Q: Near the tail of this target, just after a pair of prolines, sits a phenylalanine, a large aromatic ring on a loop. The protein is a bacterial molybdopterin synthase sulfur carrier subunit, and the binder is a nanobody.

Target: MVTIHLFGMTKMLAGNQGTLSLSLHDGKRVKDLVSVIDAAYPKIGELLQKKKVLVSVNQEIAHEDLEVKDGDEIALLPPFAGGSEGC

Starting nanobody: EVQLVESGGGLVQPGGSLTLSCAASGFTFSLYVMAWYRQAPGKKRELVAAIDFDSYKKYMDSVKGRFTISRDNAKNSVYLQMNSLRAEDTAVYYCARLAPITYEPSSWGQGTLVTVSS

Structure prediction before any mutation:
């Protein structure tokens, strides 16, 4: 189970939820996380696939092959034009 | 190791123009929000402009219409075009990489001095 922090338009597209909780098996990668998000929240998934929203893991921008572990701090980062600056 | 190296500062007359450059290395430049800050003597360091990974831009009110931030991801560089310079723009200008969630500066350059004087 991983917790994903949402900001700006990604928060709005998730019904104003500030976090999502998703089930991942050990050894899953960022691209697998994106696939789970796309299935549950197709509008957020589209933005992730078009690189209009980025994934951060432990305060670093994550590439798709990065392994996600329990306890990782994960966030979806919209661009400035997409809403909140995250401050 | 993250490195940010500013250049292009100098002495310029009021109403003049100057272009600052920042060369970045040690990280995937195209994915990060980059910013210019400035610090005048005796004042706090303040945000001047920021540019995100999709090249969307934000500016402090006093520089809107006069300053333009841009980036060139192929050259790992961010720029600040400064036009219609005023004495109040005199400061050391710093390039910064901002943290993803908080947008707080996580890395700084050493700064480049801009002096606007007659």
């Amino acid at each position: 189970m991983v917790t994903i922090h949402l900001f700006g338009m990604t928060k709005m597209l998730a019904g104003n939820q500030g976090t999502l909780s998703l089930s991942l098996h050990d050894g899953k990668r960022v691209k697998d996380l994106v696939s789970v998000i796309d299935a549950a929240y197709p509008k957020i998934g589209e933005l992730l696939q078009k690189k209009k929203v980025l994934v951060s893991v432990n305060q670093e921008i994550a590439h798709e092959d990065l392994e996600v572990k329990d306890g990782d701090e994960i966030a979806l980062l919209p661009p400035f034009a997409g809403g909140s600056e995250g401050c | 190791e993250v490195q940010l190296v500013e250049s292009g500062g100098g002495l310029v007359q009021p109403g003049g123009s100057l272009t600052l450059s920042c060369a970045a290395s040690g990280f995937t430049f195209s994915l990060y929000v980059m910013a210019w800050y400035r610090q005048a003597p005796g004042k706090k360091r303040e945000l001047v402009a920021a540019i995100d990974f999709d090249s969307y831009k934000k500016y402090m009110d006093s520089v809107k219409g006069r300053f333009t931030i841009s980036r060139d991801n192929a050259k790992n560089s961010v720029y600040l075009q400064m036009n219609s310079l005023r004495a109040e723009d005199t400061a050391v200008y710093y390039c910064a990489r901002l943290a993803p969630i908080t947008y707080e500066p996580s890395s700084w350059g050493q700064g480049t001095l801009v002096t606007v004087s007659s």

What kind of evidence is there for comparing variants?

A: Every structure and outcome here is computed by a model, and none comes from a binding measurement. Each candidate is compared with the baseline, the best design so far. Residues are numbered sequentially along each chain, without an antibody numbering scheme.

Q: The first swap is D to L at position 52, in the nanobody's CDR2 loop. True or false: it is predicted to bind less well than the baseline.

A: The starting design has no reliable placement on the target, so its residues have no contacts to describe. True, predicted binding drops. Leucine trades a charge for a hydrophobic side chain, but this candidate cannot be placed reliably either, so the cause is unclear.

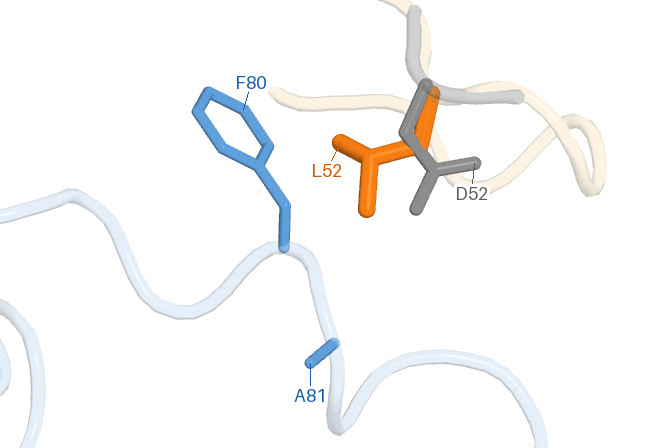
D to L at position 52, with the old binder laid onto the new pose, the old side chain gray, the new one orange and target F80 and A81 blue. Throughout, dashed lines are the polar contacts of just the one model drawn; only those that persist from model to model count as bonds in the text.

Q: What is the predicted effect of I to L at position 51, also in CDR2?

A: Decline. The swap only moves a branch along the side chain, and with the docking still uncertain, no contact explains the loss.

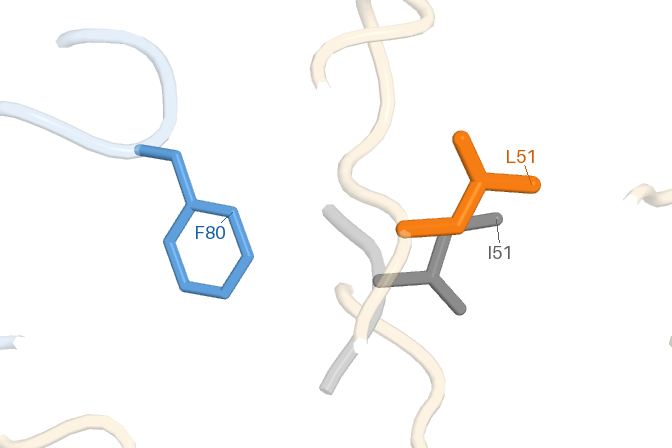
I to L at position 51, shown with target F80.

Q: Suppose I'm deciding whether to order Y to I at position 32, in CDR1. Is it expected to bind better or worse?

A: Worse; modelled binding falls. An aromatic ring and its hydroxyl are gone, but the complex remains too uncertain to show whether either matters.

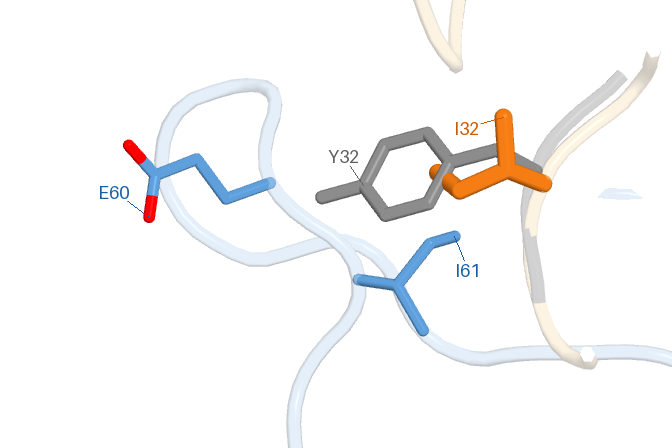
Y to I at position 32, shown with target E60 and I61.

Q: What would you anticipate from D to I at position 52?

A: A predicted decline, again without a dependable pose. Two hydrophobic replacements have now fared worse than aspartate, which suggests a preference for polarity here.

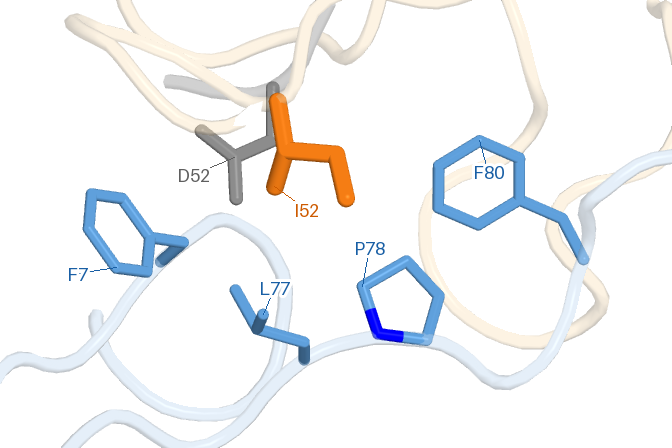
D to I at position 52, with the old binder overlaid on the new pose beside target F7, L77, P78 and F80.

Q: True or false: V to W at position 33, in CDR1, weakens predicted binding.

A: True, it is expected to bind less well. Tryptophan may be too bulky for a valine's place, though there is no trustworthy structure to check that against.

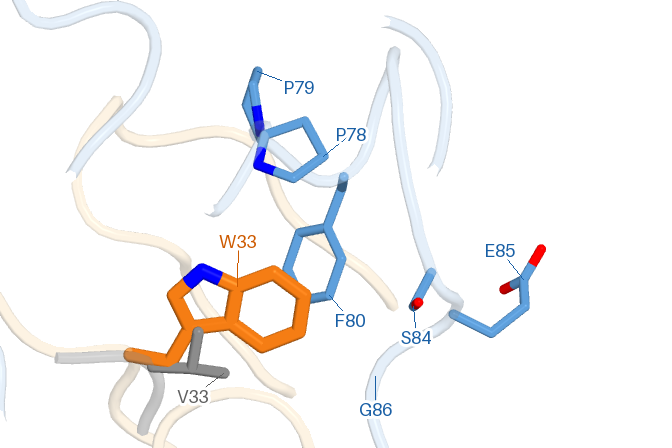
V to W at position 33, shown with target P78 to F80 and S84 to G86.

Q: Give me a verdict on the computed effect of I to F at position 101, in CDR3.

A: Decline. The aromatic replacement leaves the binder's placement unsettled, so contacts offer no explanation.

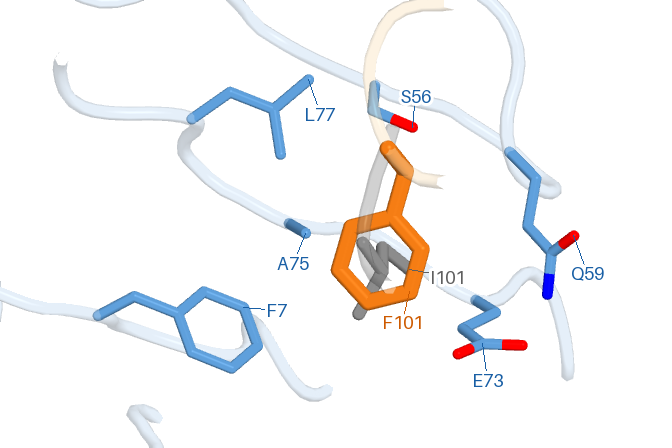
I to F at position 101, with target residues including F7, A75 and L77.

Q: If I order I to W at position 101, should I expect better or worse binding?

A: Neither; the prediction is about the same, and the pose is still doubtful. Tryptophan is larger than phenylalanine, so bulk alone does not order these results. The starting design remains the baseline.

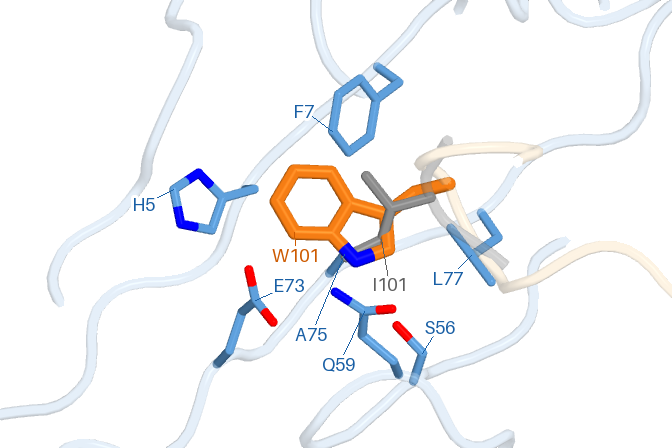
I to W at position 101, with target residues including H5, F7 and L77.

Q: What outcome would you anticipate for I to V at position 101?

A: An improvement in predicted binding, and this candidate becomes the baseline. The nanobody now takes a well-defined position, with its V101 against target F7. Valine keeps isoleucine's branched, hydrophobic character with one carbon fewer, and may simply fit better beside that ring.

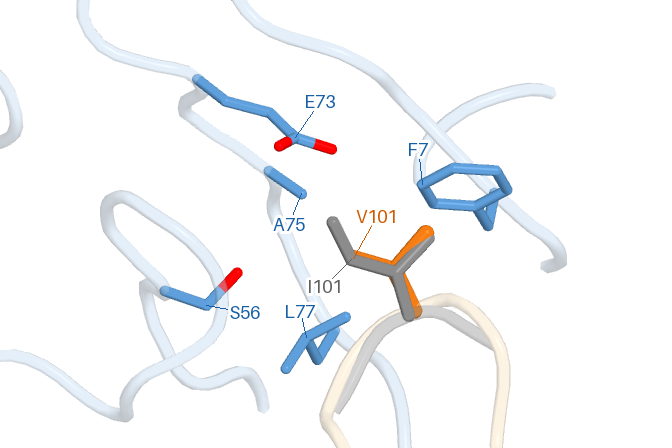
I to V at position 101, with target residues including F7, A75 and L77.

Q: In this baseline, Y56 of CDR2 rests on target P79 and F80. True or false: Y to D at position 56 lowers predicted binding.

A: False; it is predicted to bind better, and D56 joins V101 in the baseline. The aspartate contacts target F80 and A81 and hydrogen bonds to the A81 backbone, while binder D54 gains a contact with target P79. A short carboxylate is a good partner for a backbone NH, and that bond plausibly helps seat CDR2 against the target loop.

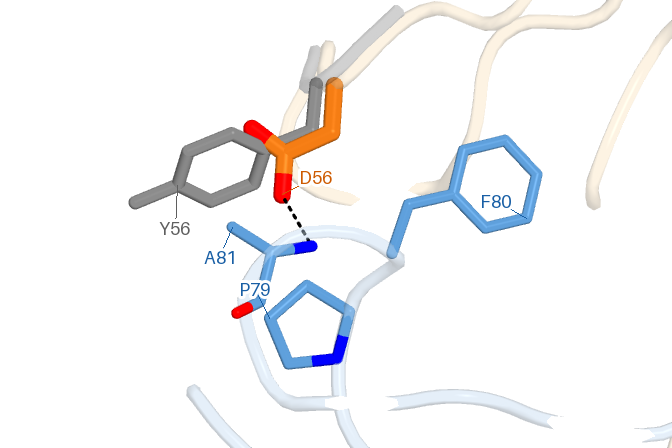
Y to D at position 56, shown with target P79, F80 and A81.

Q: Take that aspartate, with its bond to target A81, and make the swap D to N at position 56. The predicted consequence?

A: Decline. Asparagine still touches target F80 but loses both the contact and the hydrogen bond with A81. Farther off, binder Y103 lets go of target S84 and E85. The two side chains are nearly the same size, so the charged group, a stronger hydrogen bond acceptor, probably makes the difference.

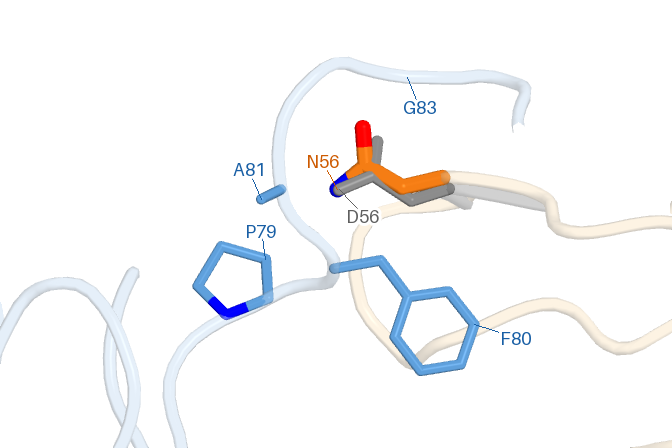
D to N at position 56, shown with target P79, F80, A81 and G83.

Q: P100 in CDR3 nestles among target S56, Q59, E60, I61 and L77. Would ordering P to L at position 100 get me a better or worse predicted binder?

A: Far worse; computed binding drops sharply, and the model can no longer place the nanobody with confidence. Proline is compact and restrains the backbone, so leucine may both crowd this patch and loosen CDR3.

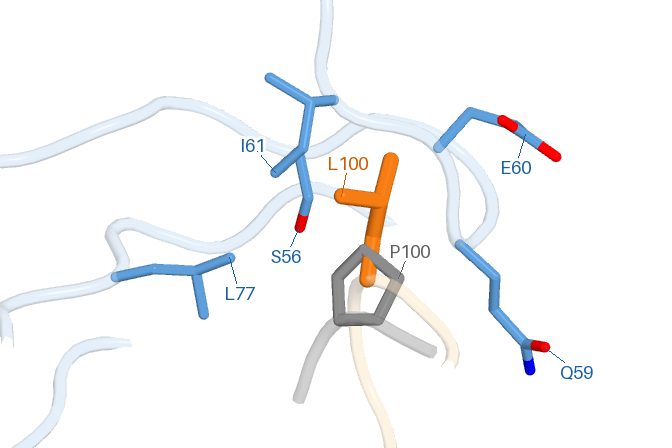
P to L at position 100, with the variant laid onto the earlier pose beside target S56, Q59, E60, I61 and L77.

Q: F53 in CDR2 lies against target K52, L54, P78 and P79. What would you anticipate from F to D at position 53?

A: A large predicted decline, with no dependable pose left. Leucine, prolines and the stem of a lysine make a largely nonpolar surface. Aspartate probably covers it poorly and pays to shed its water, despite the positive charge nearby.

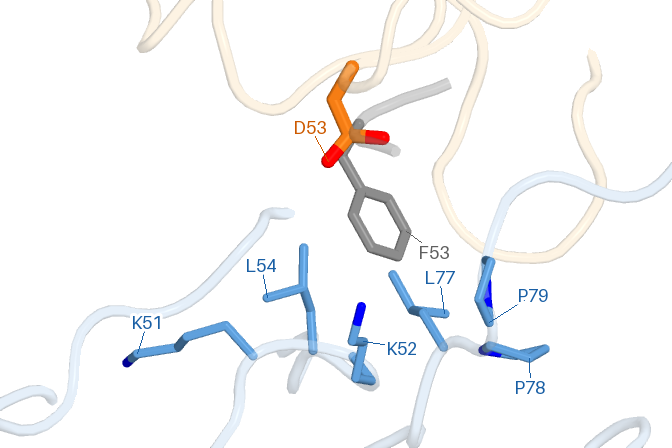
F to D at position 53, with target residues including K52, L54, P78 and P79.

Q: Binder I51 only grazes target F80. True or false: I to W at position 51 is modelled to bind less well than the baseline.

A: True, and by a wide predicted margin; the docking becomes uncertain too. So slight a contact does not explain that. Since leucine also fared worse here, isoleucine may be supporting the shape of CDR2 from within the nanobody.

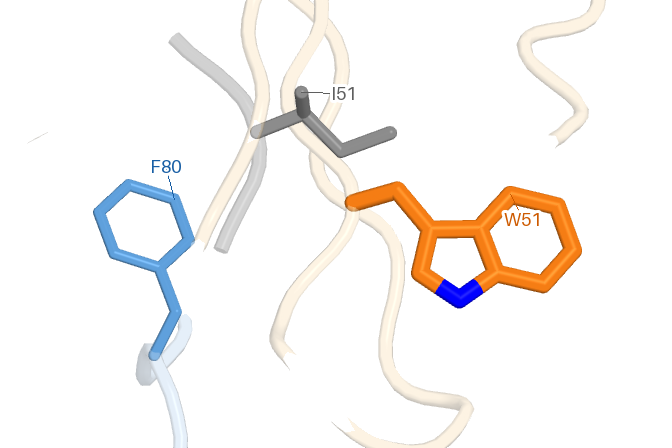
I to W at position 51, shown with target F80.

Q: Back to binder D56, which touches target F80 and A81 and bonds to the latter's backbone. What verdict fits the prediction for D to V at position 56?

A: Decline. Valine touches both residues, and binder Y103 gains a contact with target F80, but the hydrogen bond is gone. Tyrosine, asparagine and valine all lack that bond and all trail aspartate, which suggests that it matters more than contact alone.

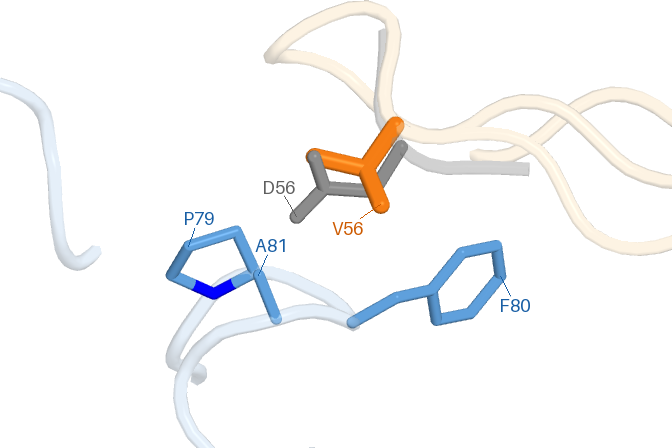
D to V at position 56, shown with target P79, F80 and A81.

Q: Binder D52 sits against target P79 and F80 and hydrogen bonds to the F80 backbone. I'm weighing an order for D to S at position 52. Is the prediction better or worse?

A: Much worse; modelled binding falls steeply, and the complex loses its defined arrangement. Serine is polar, so polarity alone seems insufficient. With leucine and isoleucine also losing earlier, the likely requirement is aspartate's reach and charge at the target backbone.

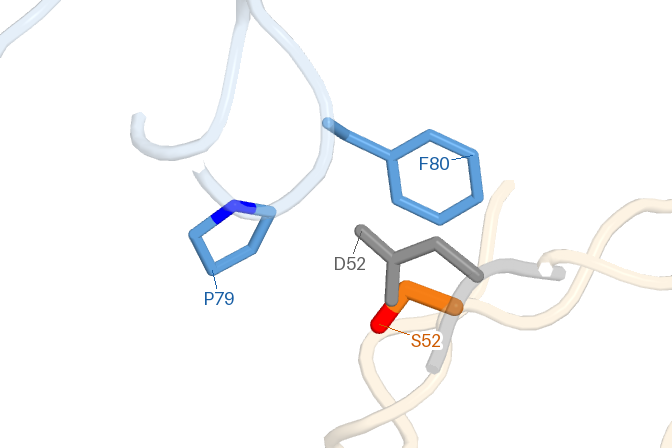
D to S at position 52, shown with target P79 and F80.

Q: Y103 in CDR3 hydrogen bonds to target S84 and leans on S84 and E85. What would you expect of Y to V at position 103?

A: A decline in computed binding. Valine touches target G86 instead, and binder V33 loses its contact with target F80. Tyrosine's length and hydroxyl probably suit this polar tail better than a short hydrocarbon does.

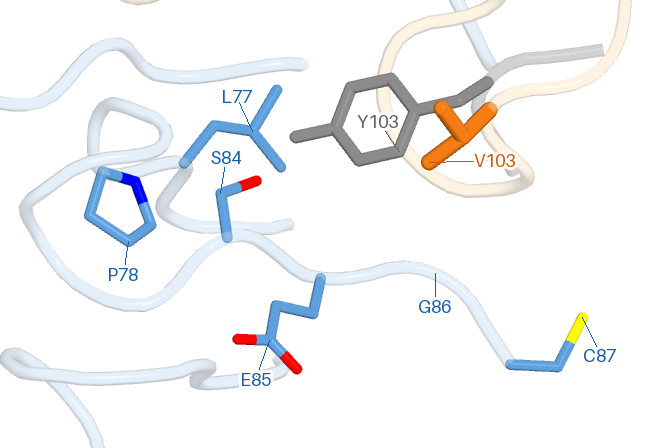
Y to V at position 103, shown with target L77, P78 and S84 to C87.

Q: Y32 in CDR1 hydrogen bonds to target E60 and the I61 backbone, and also presses against I61. True or false: Y to H at position 32 reduces predicted binding.

A: True, it is modelled to bind less well. Histidine makes neither bond and only brushes target I61. Binder P100 also loses its contact with target S56, and binder Y103 its bond to target S84. Like isoleucine before it, histidine probably cannot put a polar group where tyrosine's hydroxyl reaches.

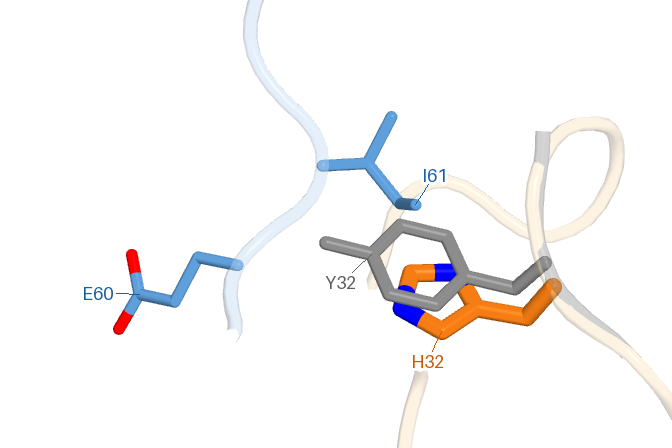
Y to H at position 32, shown with target E60 and I61.

Q: Its CDR1 neighbour L31 contacts target L54 and I61. What is the predicted effect of L to M at position 31?

A: None. Methionine keeps target I61 and exchanges L54 for H63, while binder L47 picks up a contact with target C87. It looks like a roughly even trade between hydrophobic side chains, and the baseline keeps leucine.

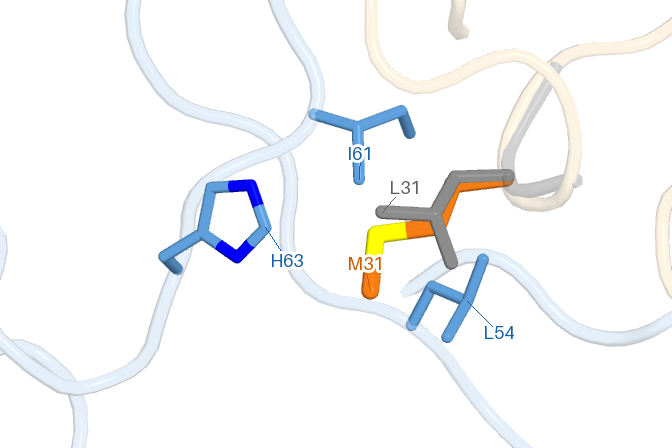
L to M at position 31, shown with target L54, I61 and H63.

Q: D54 in CDR2 forms a salt bridge with target K52 and touches target P79. If I order D to A at position 54, should I expect better or worse binding?

A: Better; predicted binding improves, and the swap is kept. Alanine retains the contact with target P79 and gives up the salt bridge, so the contacts do not explain the gain. Exposed salt bridges often contribute little, and removing a charge close to binder D52 and D56 may ease repulsion within the loop.

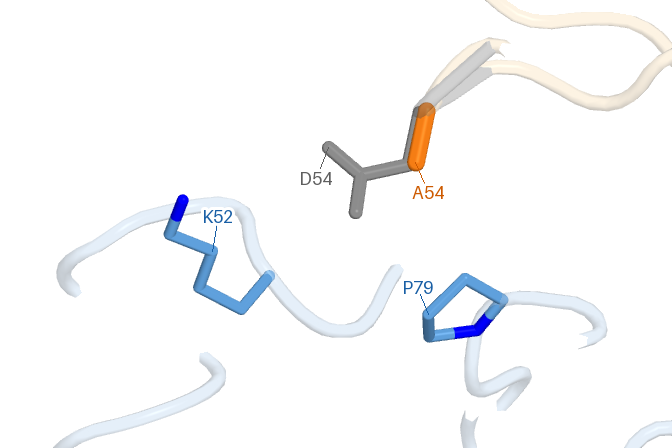
D to A at position 54, shown with target K52 and P79.

Q: Which design ranks highest overall?

A: The one combining I to V at position 101, Y to D at position 56 and D to A at position 54. It is predicted to bind far better than the start, with a confidently modelled interface.

Its sequence: EVQLVESGGGLVQPGGSLTLSCAASGFTFSLYVMAWYRQAPGKKRELVAAIDFASDKKYMDSVKGRFTISRDNAKNSVYLQMNSLRAEDTAVYYCARLAPVTYEPSSWGQGTLVTVSS

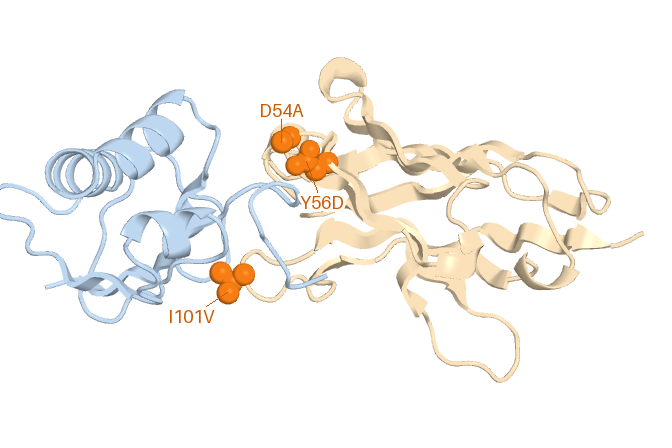
The whole final complex, with the target pale blue, the binder pale orange and the side chains that differ from the start as orange spheres.

Q: So what does this target want from a binder?

A: The predictions favor a close hold on the loop around target F80. Binder V33, A50 and K58 gather against that residue, while aspartates at 52 and 56 bond to the backbone of target F80 and A81. Alongside, binder F53 covers the nonpolar patch around target L54, P78 and P79, and alanine is preferred to aspartate at binder position 54.

Around target E60 and I61, they favor a hydrogen-bonding tyrosine at binder position 32, a compact proline at 100, and either leucine or methionine at 31. Binder R97 adds a salt bridge to target E60, though no swap tests its worth. Valine at binder position 101 suits target F7, and tyrosine at 103 reaches target S84 in the tail.

The predictions argue most strongly against serine at binder position 52, aspartate at 53, leucine at 100 and tryptophan at 51. They also discourage tryptophan at 33, and even conservative swaps, such as asparagine at 56, when these cost a hydrogen bond to the target's backbone.